The site on this Rhizobium transposase family protein posed a mixed chemical problem: a binder had to cover a helical face rich in alanine, isoleucine and aromatic side chains while accommodating the charged and polar groups around it, including those of a neighbouring strand. All structures and binding outcomes described here were computed, and none was measured.

Target sequence: MRVLDGTSICHPGADRTTWRLHVGYDLATAQVDQLELTDIHGAENLQRLTYAPGNIVLADRYYARPRDLRPVIDAGADFIVRTGWNSLRLLQPNGDPFDLFAALAAQQEQESELKVRIHEGVKAATPLVLRLVIRRKDPQQVEAEHKRLLKDASKRGKQPDPRSLEAAKYILLLTSLPATFPPTDILTLYRFRWQIELAFKRFKSLAGLDSLPAKKPELAQAWLYARLIVAIIAEQIAGQVPDSPPSGYANPTGKPVTLASHEDRPEHHSRRHPRIAAVAGRL

Starting binder, a 66-residue minibinder with three helices: SKVPEMIREEFAIAFELIKFLNKKSRRRVRRTLKNILKTMKSEGNDSDAMKLAIKYTKQLIEELAQ

Computed backbone of the complex, before any changes:
Amino acid sequence: MRVLDGTSICHPGADRTTWRLHVGYDLATAQVDQLELTDIHGAENLQRLTYAPGNIVLADRYYARPRDLRPVIDAGADFIVRTGWNSLRLLQPNGDPFDLFAALAAQQEQESELKVRIHEGVKAATPLVLRLVIRRKDPQQVEAEHKRLLKDASKRGKQPDPRSLEAAKYILLLTSLPATFPPTDILTLYRFRWQIELAFKRFKSLAGLDSLPAKKPELAQAWLYARLIVAIIAEQIAGQVPDSPPSGYANPTGKPVTLASHEDRPEHHSRRHPRIAAVAGRL
Amino acid sequence: SKVPEMIREEFAIAFELIKFLNKKSRRRVRRTLKNILKTMKSEGNDSDAMKLAIKYTKQLIEELAQ
């Protein structure tokens, strides 16, 4: 099972994205299996990965474009992607309009699913019928999300869209996995993405992407690449656990925080650089 | 002004760290570094710092092929 996520990087003094880092993580081996650094034109899409039969990709809604979902299935792979109320145009399996909010209001159980079709335009030979898995969030999660939506809208002197407030009560997952995976299993698999997202945040912090050493863009950029290369190698080493991967599940286990402990560089105290010693000690 | 020396220090760390990669991880890192090298060359950054970083990235890619 693979997780795809990305982040934006800005140099000091920039007010827009300068670079994007795309990260592929293999849950079965607990390793980063793909990294790609692109300029601002590198779109978040599922085609950043090469898929094989039996792969399951987990991704955020920004990766879930209709044109990117079908190639995953055509490769013999499956996906679980989070969706919102306005991310994809959903249809009933027969092609009729799908009223998401009417379906959510009719939801009686904590976890349920519906068959939906995505609108792919007129070029699709066979309709792509998928499972929409629905879970009600806990009240605390809803309150936290409503607070965030109100804060974001307030920055623009606006109120949040009522549809966003209603959708925030639910977790919506779109999957190609067969019915042999009940909604509980789909939701359990997707929760690993959140744990790996924390590991990706740690990786980005360890690379020092928020504390560049120079104001000149050319110098900062050159250093960024050097730092990123070290962080990539260190994360690969940290992901090389010498045990067999657990059979039948993916777990974001054992993410070491080795590089963060060396941001205070006691330059005169180590014959081996502390960042190297920490990584070597894990092996 | 100190950035080139900082780059040398980072790459010195990188050259030591690759010694701990297994065969599978060496292939993955090598592929990732090839992609990074493309992006570095496309930036139009002609500074001596970037030329140095490109030089060391090429050396890492070669080392990982062994």
């Amino acid at each position: 099972m693979r997780v795809l996520d990305g982040t934006s990087i800005c140099h000091p003094g920039a007010d827009r994205t300068t670079w994007r880092l795309h990260v592929g993580y293999d849950l079965a081996t607990a390793q980063v299996d793909q990294l790609e650094l692109t300029d601002i034109h590198g779109a978040e899409n599922l085609q950043r990965l090469t898929y094989a039969p039996g792969n399951i990709v987990l991704a955020d809604r920004y990766y879930a474009r209709p044109r990117d979902l079908r190639p995953v299935i055509d490769a013999g792979a499956d996906f679980i992607v989070r969706t919102g109320w306005n991310s994809l145009r959903l249809l009933q399996p027969n092609g009729d309009p799908f009223d998401l909010f009417a379906a959510l209001a009719a939801q009686q159980e904590q976890e349920s699913e519906l068959k939906v079709r995505i609108h792919e335009g007129v070029k699709a030979a066979t309709p792509l019928v998928l499972r929409l898995v629905i879970r009600r969030k806990d009240p605390q999660q809803v309150e936290a999300e409503h607070k965030r939506l109100l804060k974001d809208a307030s920055k623009r002197g606006k109120q949040p869209d009522p549809r966003s407030l209603e959708a925030a009560k639910y977790i919506l997952l779109l999957t190609s996995l067969p019915a042999t995976f009940p909604p509980t299993d789909i939701l359990t698999l997707y929760r690993f993405r959140w744990q790996i997202e924390l590991a990706f945040k740690r990786f980005k912090s360890l690379a020092g992407l928020d504390s560049l050493p120079a104001k000149k863009p050319e110098l900062a950029q050159a250093w960024l690449y050097a730092r990123l290369i070290v962080a990539i190698i260190a994360e690969q080493i940290a992901g090389q656990v010498p045990d067999s991967p657990p059979s039948g599940y993916a777990n974001p286990t054992g993410k070491p925080v080795t590089l963060a402990s060396h941001e205070d560089r006691p330059e005169h105290h180590s014959r081996r650089h502390p960042r190297i010693a920490a990584v070597a000690g894990r092996l | 002004s100190k950035v080139p020396e900082m780059i040398r220090e980072e790459f010195a760390i990188a050259f030591e760290l690759i010694k701990f990669l297994n065969k599978k991880s060496r292939r993955r890192v090598r592929r990732t570094l090839k992609n990074i090298l493309k992006t570095m060359k496309s930036e139009g950054n002609d500074s001596d710092a970037m030329k140095l970083a490109i030089k060391y990235t090429k050396q890492l890619i070669e080392e990982l092929a062994q």

At the start, the binder's first helix lay along the target's nonpolar face, from Leu219 and Trp223 to Ile237. The following loop met target Gln240, while the second and third helices covered target Tyr225 and Ile229.

Trial 1 combined I36S, T39R and E43Q in the second helix and ranked higher than the starting design. Binder Ile36 had rested against target Tyr225 and Ile229, whereas Ser36 hydrogen-bonded to the backbone of target Leu35 in the strand. Binder Thr39 had also touched Tyr225; the longer Arg39 formed a salt bridge with target Glu36 and a hydrogen bond to the backbone of target Arg48. Binder Gln43 kept the glutamate's hydrogen bond to target Gln221 but, in this model, not the one to Tyr225. Polar pairing with the strand plausibly outweighed the lost packing, although the trial did not separate the replacements. All three were carried forward as the current lead.

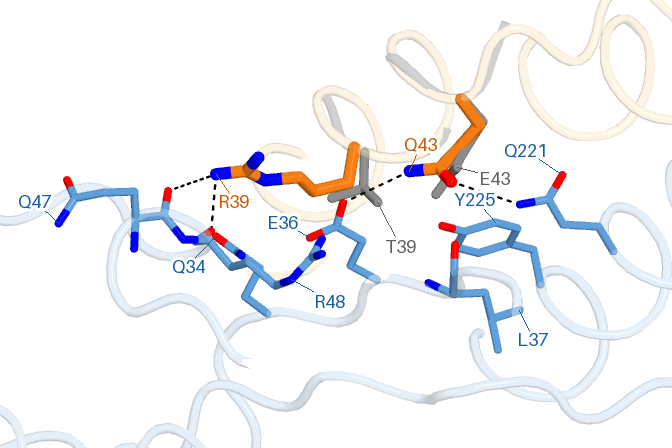
T39R and E43Q near target Glu36, Arg48, Gln221 and Tyr225, with the old binder laid onto the new pose, old side chains in gray, new ones in orange and target residues in blue. The close-ups each come from a single predicted structure, whose polar contacts are dashed; the discussion ignores those that don't recur across predictions.

Trial 2, I13Q in the first helix, was predicted to be neutral. Binder Ile13 had contacted target Val230, Arg275 and Ile276, of which Gln13 retained only Val230. The salt bridge from binder Glu10 to Arg275 also disappeared, suggesting that these particular contacts contributed little. The current lead kept Ile13.

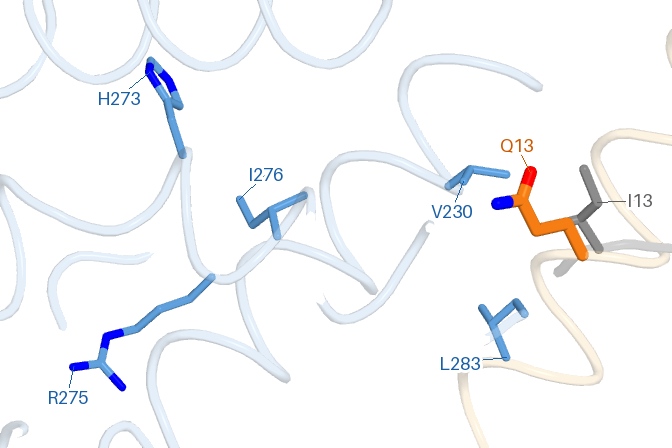
I13Q beside target Val230, Arg275 and Ile276.

In trial 3, F20H and N22Y in the loop were joined by R39W, and predicted affinity decreased sharply. Binder Phe20 had touched target Ile237 and bonded through its backbone to target Gln240, while binder Asn22 had hydrogen-bonded to Gln240 and the backbone of target Val241. Neither new loop residue held a lasting contact. Binder Trp39 lay against target Val32, Asp33, Leu35 and Tyr225 but could not supply the salt bridge to Glu36, and the binder shifted on the target. Lost polar anchoring in either region may have been responsible, and the variant was dropped.

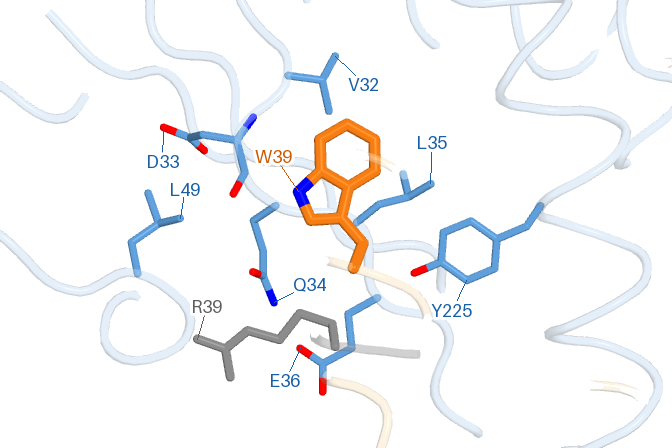
R39W among target Val32, Asp33, Leu35, Glu36 and Tyr225.

Trial 4 made the loop replacement F20P, which was predicted to be beneficial. Where binder Phe20 had leaned on target Ile237, Pro20 only grazed target Gln240, and the first helix lost contacts with target Arg275 and Ile276. The contacts did not explain the gain. Proline restricts the backbone and may have favored a suitable turn between the helices. Pro20 entered the current lead.

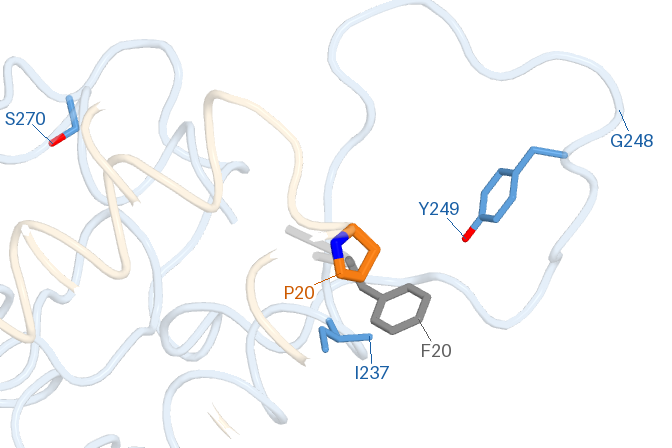
F20P with target Ile237, Gly248, Tyr249 and Ser270.

Trial 5 placed one replacement in each helix, A14M, K38Y and A49F, and ranked far lower. The original residues had all made only glancing contact. Binder Met14 now reached target Val230, Ile233, Ala234 and Ile276, binder Phe49 met target Leu35, Tyr225, Leu228 and Ile229, and binder Tyr38 found no stable partner. However, the binder moved, separating its Ile7 from target Ala222 and Trp223 and breaking the salt bridge from its Arg39 to target Glu36. The added bulk appeared to make new contacts at the expense of established ones, and none of it was retained.

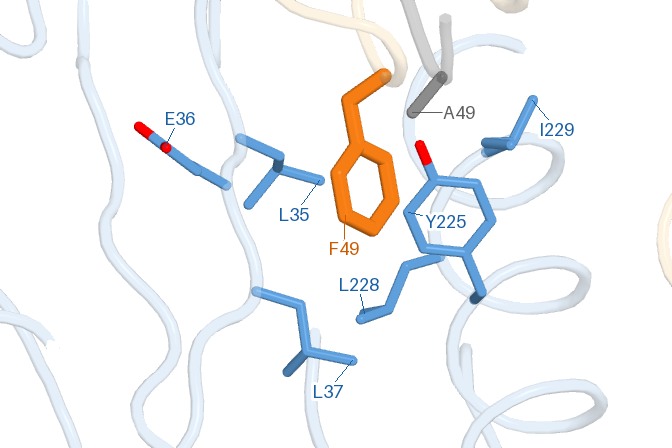
A49F near target Leu35, Tyr225, Leu228 and Ile229, with the old binder laid onto the new pose.

With R28Y in the second helix, trial 6 left predicted affinity about the same. Binder Arg28 had touched target Thr29 and Gln236, and Tyr28 touched only Thr29. Contacts gained elsewhere, including packing on target Val32 and Leu35, brought no net benefit. A positive charge seemed dispensable here, though Arg28 stayed in the current lead.

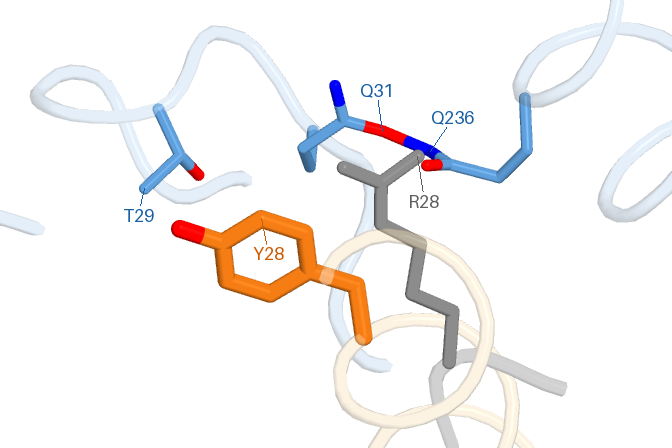
R28Y beside target Thr29, Gln31 and Gln236.

Trial 7, S25T near the start of the second helix, ranked level with the current lead. Binder Ser25 had rested against target Gln240; Thr25 also hydrogen-bonded to it and reached target Gln236. Binder Leu21 lost its own contact with Gln236, so the extra methyl group may simply have traded one contact for another. Ser25 was kept.

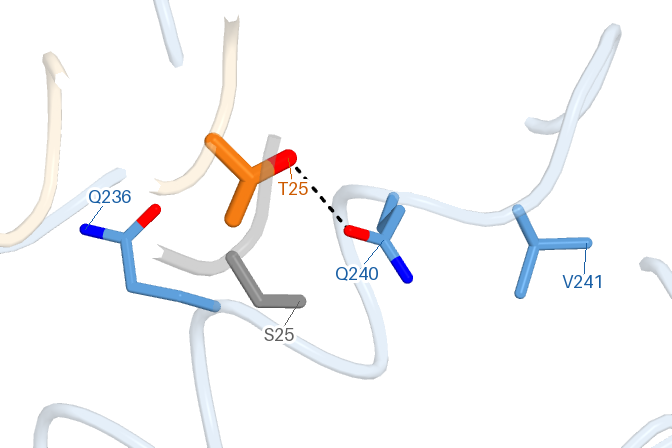
S25T with target Gln236, Gln240 and Val241.

Trial 8 introduced R28Q, L33K and M40V along the second helix and was predicted to be strongly deleterious. Previously, binder Arg28 had met target Thr29 and Gln236, binder Leu33 had covered target Ile229, and binder Met40 had covered target Tyr225. The variant could not be placed reliably, so its contacts were unknown. A lysine charge facing nonpolar surface was a plausible cause, as was the shorter valine, which suits helices poorly. The set was discarded.

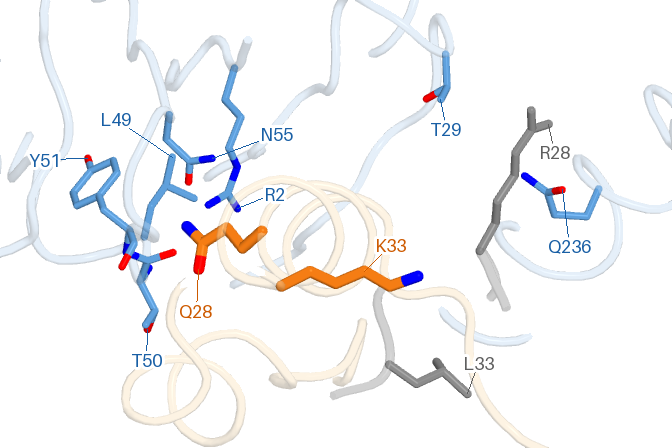
R28Q and L33K, with the variant laid onto the earlier design's pose and target residues including Arg2, Thr29 and Gln236.

Trial 9 brought together M6A, N22M and M50F, and predicted affinity decreased greatly. In the first helix, binder Met6 had spanned target Pro213 and Trp223, but Ala6 reached only Trp223. Binder Met22 retained the loop's contacts with target Gln240 but lacked the asparagine's hydrogen bond to the backbone of target Val241. In the third helix, Phe50 met the same target residues as Met50: Gln221, Ala222 and Tyr225. Binder Ile7 also lost contact with target Trp223 and Ala226. Looser packing and weaker loop anchoring could both have contributed, and the current lead was unchanged.

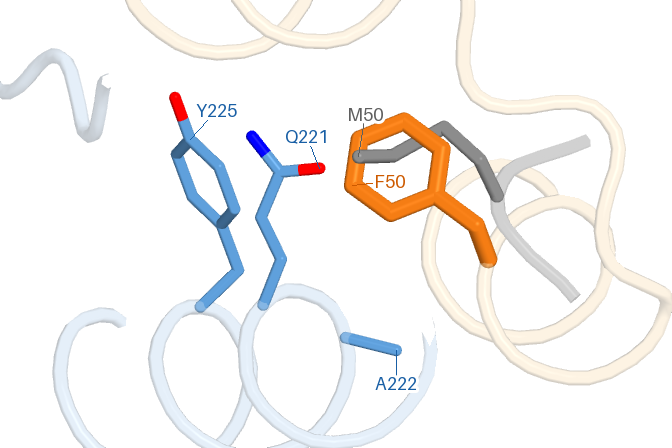
M50F against target Gln221, Ala222 and Tyr225.

In trial 10, the third helix received A53V, and predicted affinity increased. Binder Ala53 had scarcely reached target Ala222, whereas Val53 packed against it. Binder Met40 gained contact with target Ile229, while binder Ser47 and Met50 drew away from target Glu218 and Gln221, respectively. The modestly larger side chain probably filled a gap over the nonpolar face. Val53 was carried forward.

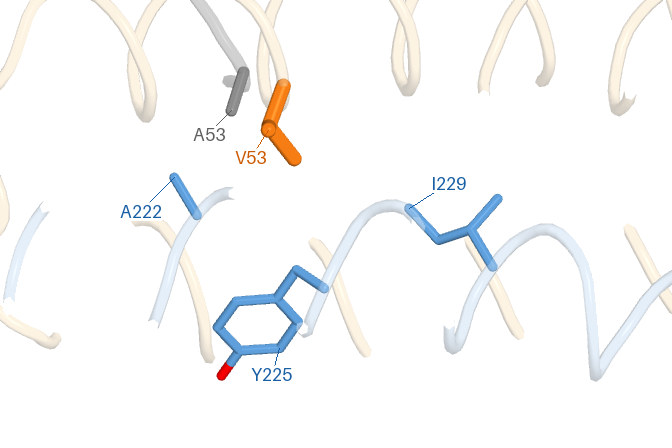
A53V near target Ala222, Tyr225 and Ile229.

Trial 11 tested R28K, which was predicted to be neutral. Binder Arg28 touched only target Thr29 in the current lead; Lys28 also met target Gln31 and Gln236, with a backbone hydrogen bond to Gln31. Together with the tyrosine result, this suggested a tolerant position where additional contacts mattered little. The replacement was not adopted.

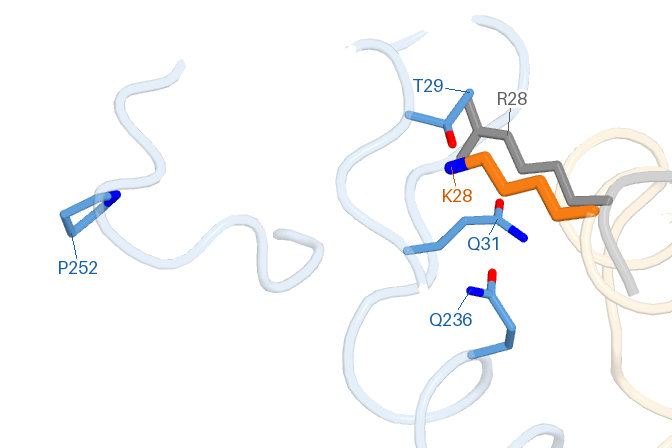
R28K beside target Thr29, Gln31 and Gln236.

Trial 12, R39S, ranked lower. Binder Arg39 had lain against target Gln34, Glu36 and Arg48, forming a salt bridge with Glu36. Ser39 still touched Glu36 but had neither the charge nor the reach. This single replacement suggested that the arginine's pairing and packing outweighed any repulsion from nearby target Arg48, and Arg39 remained.

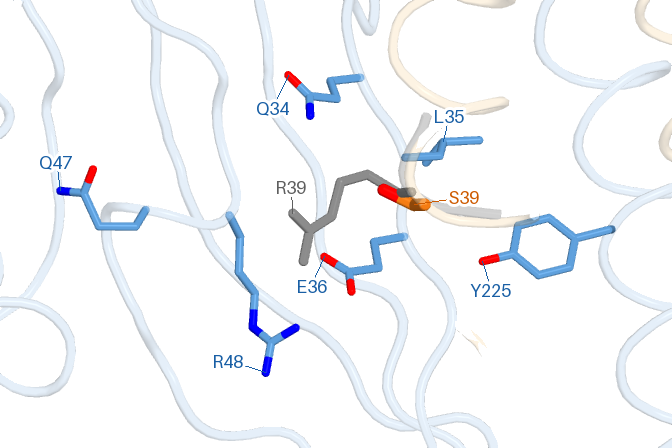
R39S among target Gln34, Glu36 and Arg48.

A14L in the first helix, trial 13, produced no clear change in predicted affinity. Binder Ala14 had only brushed target Val230 and Ile233, while Leu14 packed against both and against Ile229. Meanwhile, binder Ile7 lost target Trp223 and Ala226, and binder Glu10 also lost Ala226. As in the variant containing Met14, bulk here coincided with poorer seating of Ile7, which may have cancelled the local gain. Ala14 was retained.

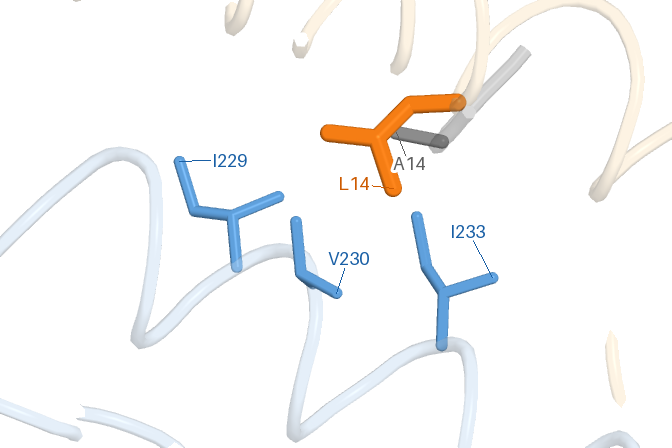
A14L facing target Ile229, Val230 and Ile233.

Trial 14 made the replacement M40L, and it was predicted to be deleterious. Binder Met40 had bridged target Tyr225 and Ile229, but Leu40 reached only Tyr225. Since both side chains are nonpolar, methionine's length and flexibility probably made the difference, a reading also compatible with the earlier variant containing Val40. The current lead kept Met40.

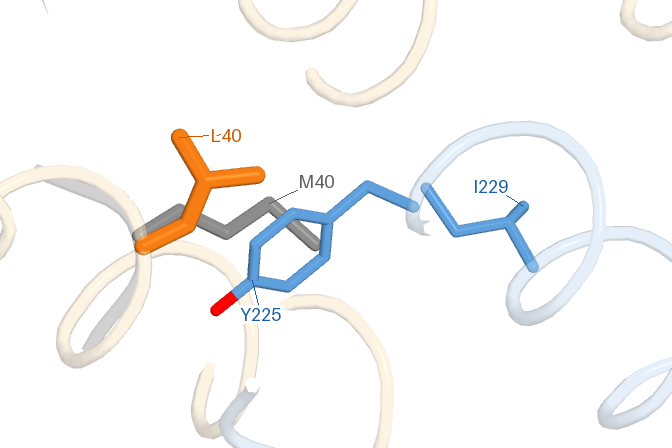
M40L next to target Tyr225 and Ile229.

Trial 15, T32E in the second helix, ranked far lower. Binder Thr32 had hydrogen-bonded to the backbone of target Val32 while touching target Asp33 and Ile232. Glu32 kept the packing but lost the bond, and binder Asn35 lost both its hydrogen bond to the Asp33 backbone and its contact with target Gln34. A longer, negative side chain beside an aspartate probably disturbed the pairing along the strand. Thr32 stayed.

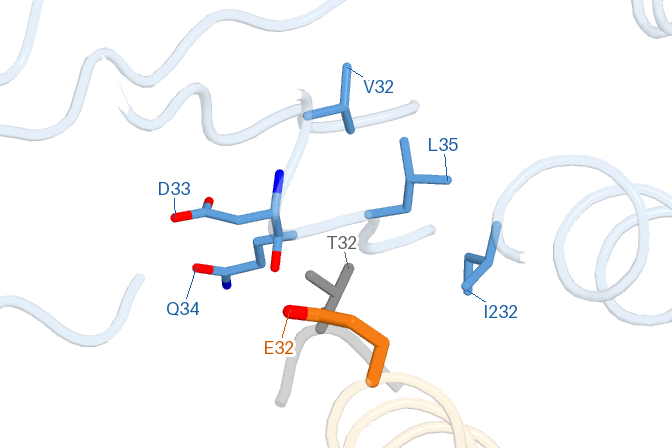
T32E near target Val32, Asp33, Gln34 and Ile232.

In trial 16, I7M in the first helix was predicted to be neutral. Binder Ile7 had contacted target Ala222, Trp223 and Ala226; Met7 kept the first two, and binder Thr57 lost contact with target Ile229. Another nonpolar side chain of similar size apparently served about as well, and Ile7 was left in place.

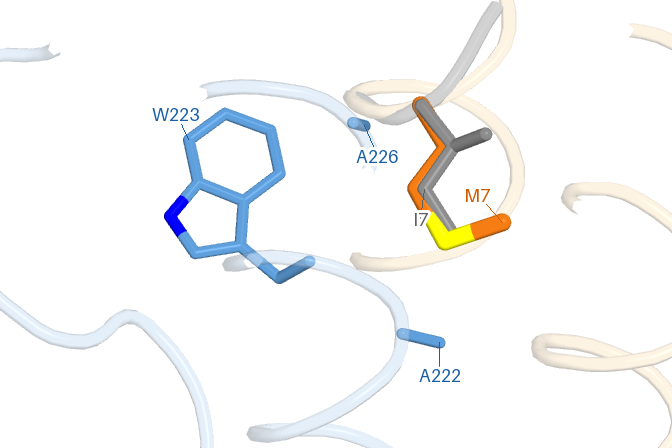
I7M against target Ala222, Trp223 and Ala226.

The best design overall came from trial 10 and carried F20P, I36S, T39R, E43Q and A53V. It ranked far higher than the starting design, and its interface was predicted with confidence.

Final sequence: SKVPEMIREEFAIAFELIKPLNKKSRRRVRRTLKNSLKRMKSQGNDSDAMKLVIKYTKQLIEELAQ

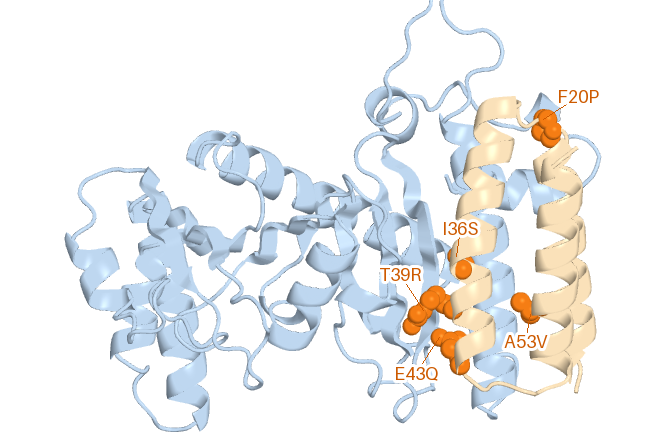
The whole final complex, with the target in pale blue, the binder in pale orange and side chains that differ from the start as orange spheres.

Taken together, the predictions favored closely fitted nonpolar side chains over the target's helical face. The clearest cases were valine at binder position 53, against target Ala222, and methionine at 40, spanning target Tyr225 and Ile229. Binder Met6, Ile7, Phe11, Leu17, Leu33 and Met50 extended that surface, although most were not varied alone. Along the target's strand, the predictions favored polar partners: threonine at binder position 32 for the backbone of target Val32, and arginine at 39 for target Glu36, accompanied by hydrogen bonds from binder Asn35, Ser36 and Gln43. In the binder's loop they favored proline at 20, with Asn22 bonded to target Gln240, while binder positions 7, 13, 14, 25 and 28 tolerated the single replacements tried. They argued against glutamate beside target Asp33 and against shorter side chains at binder positions 39 and 40. Less certainly, because the replacements came in groups, they disfavored a charge over target Ile229, the loss of the loop's hydrogen bonds, and added bulk that shifted the binder on its site.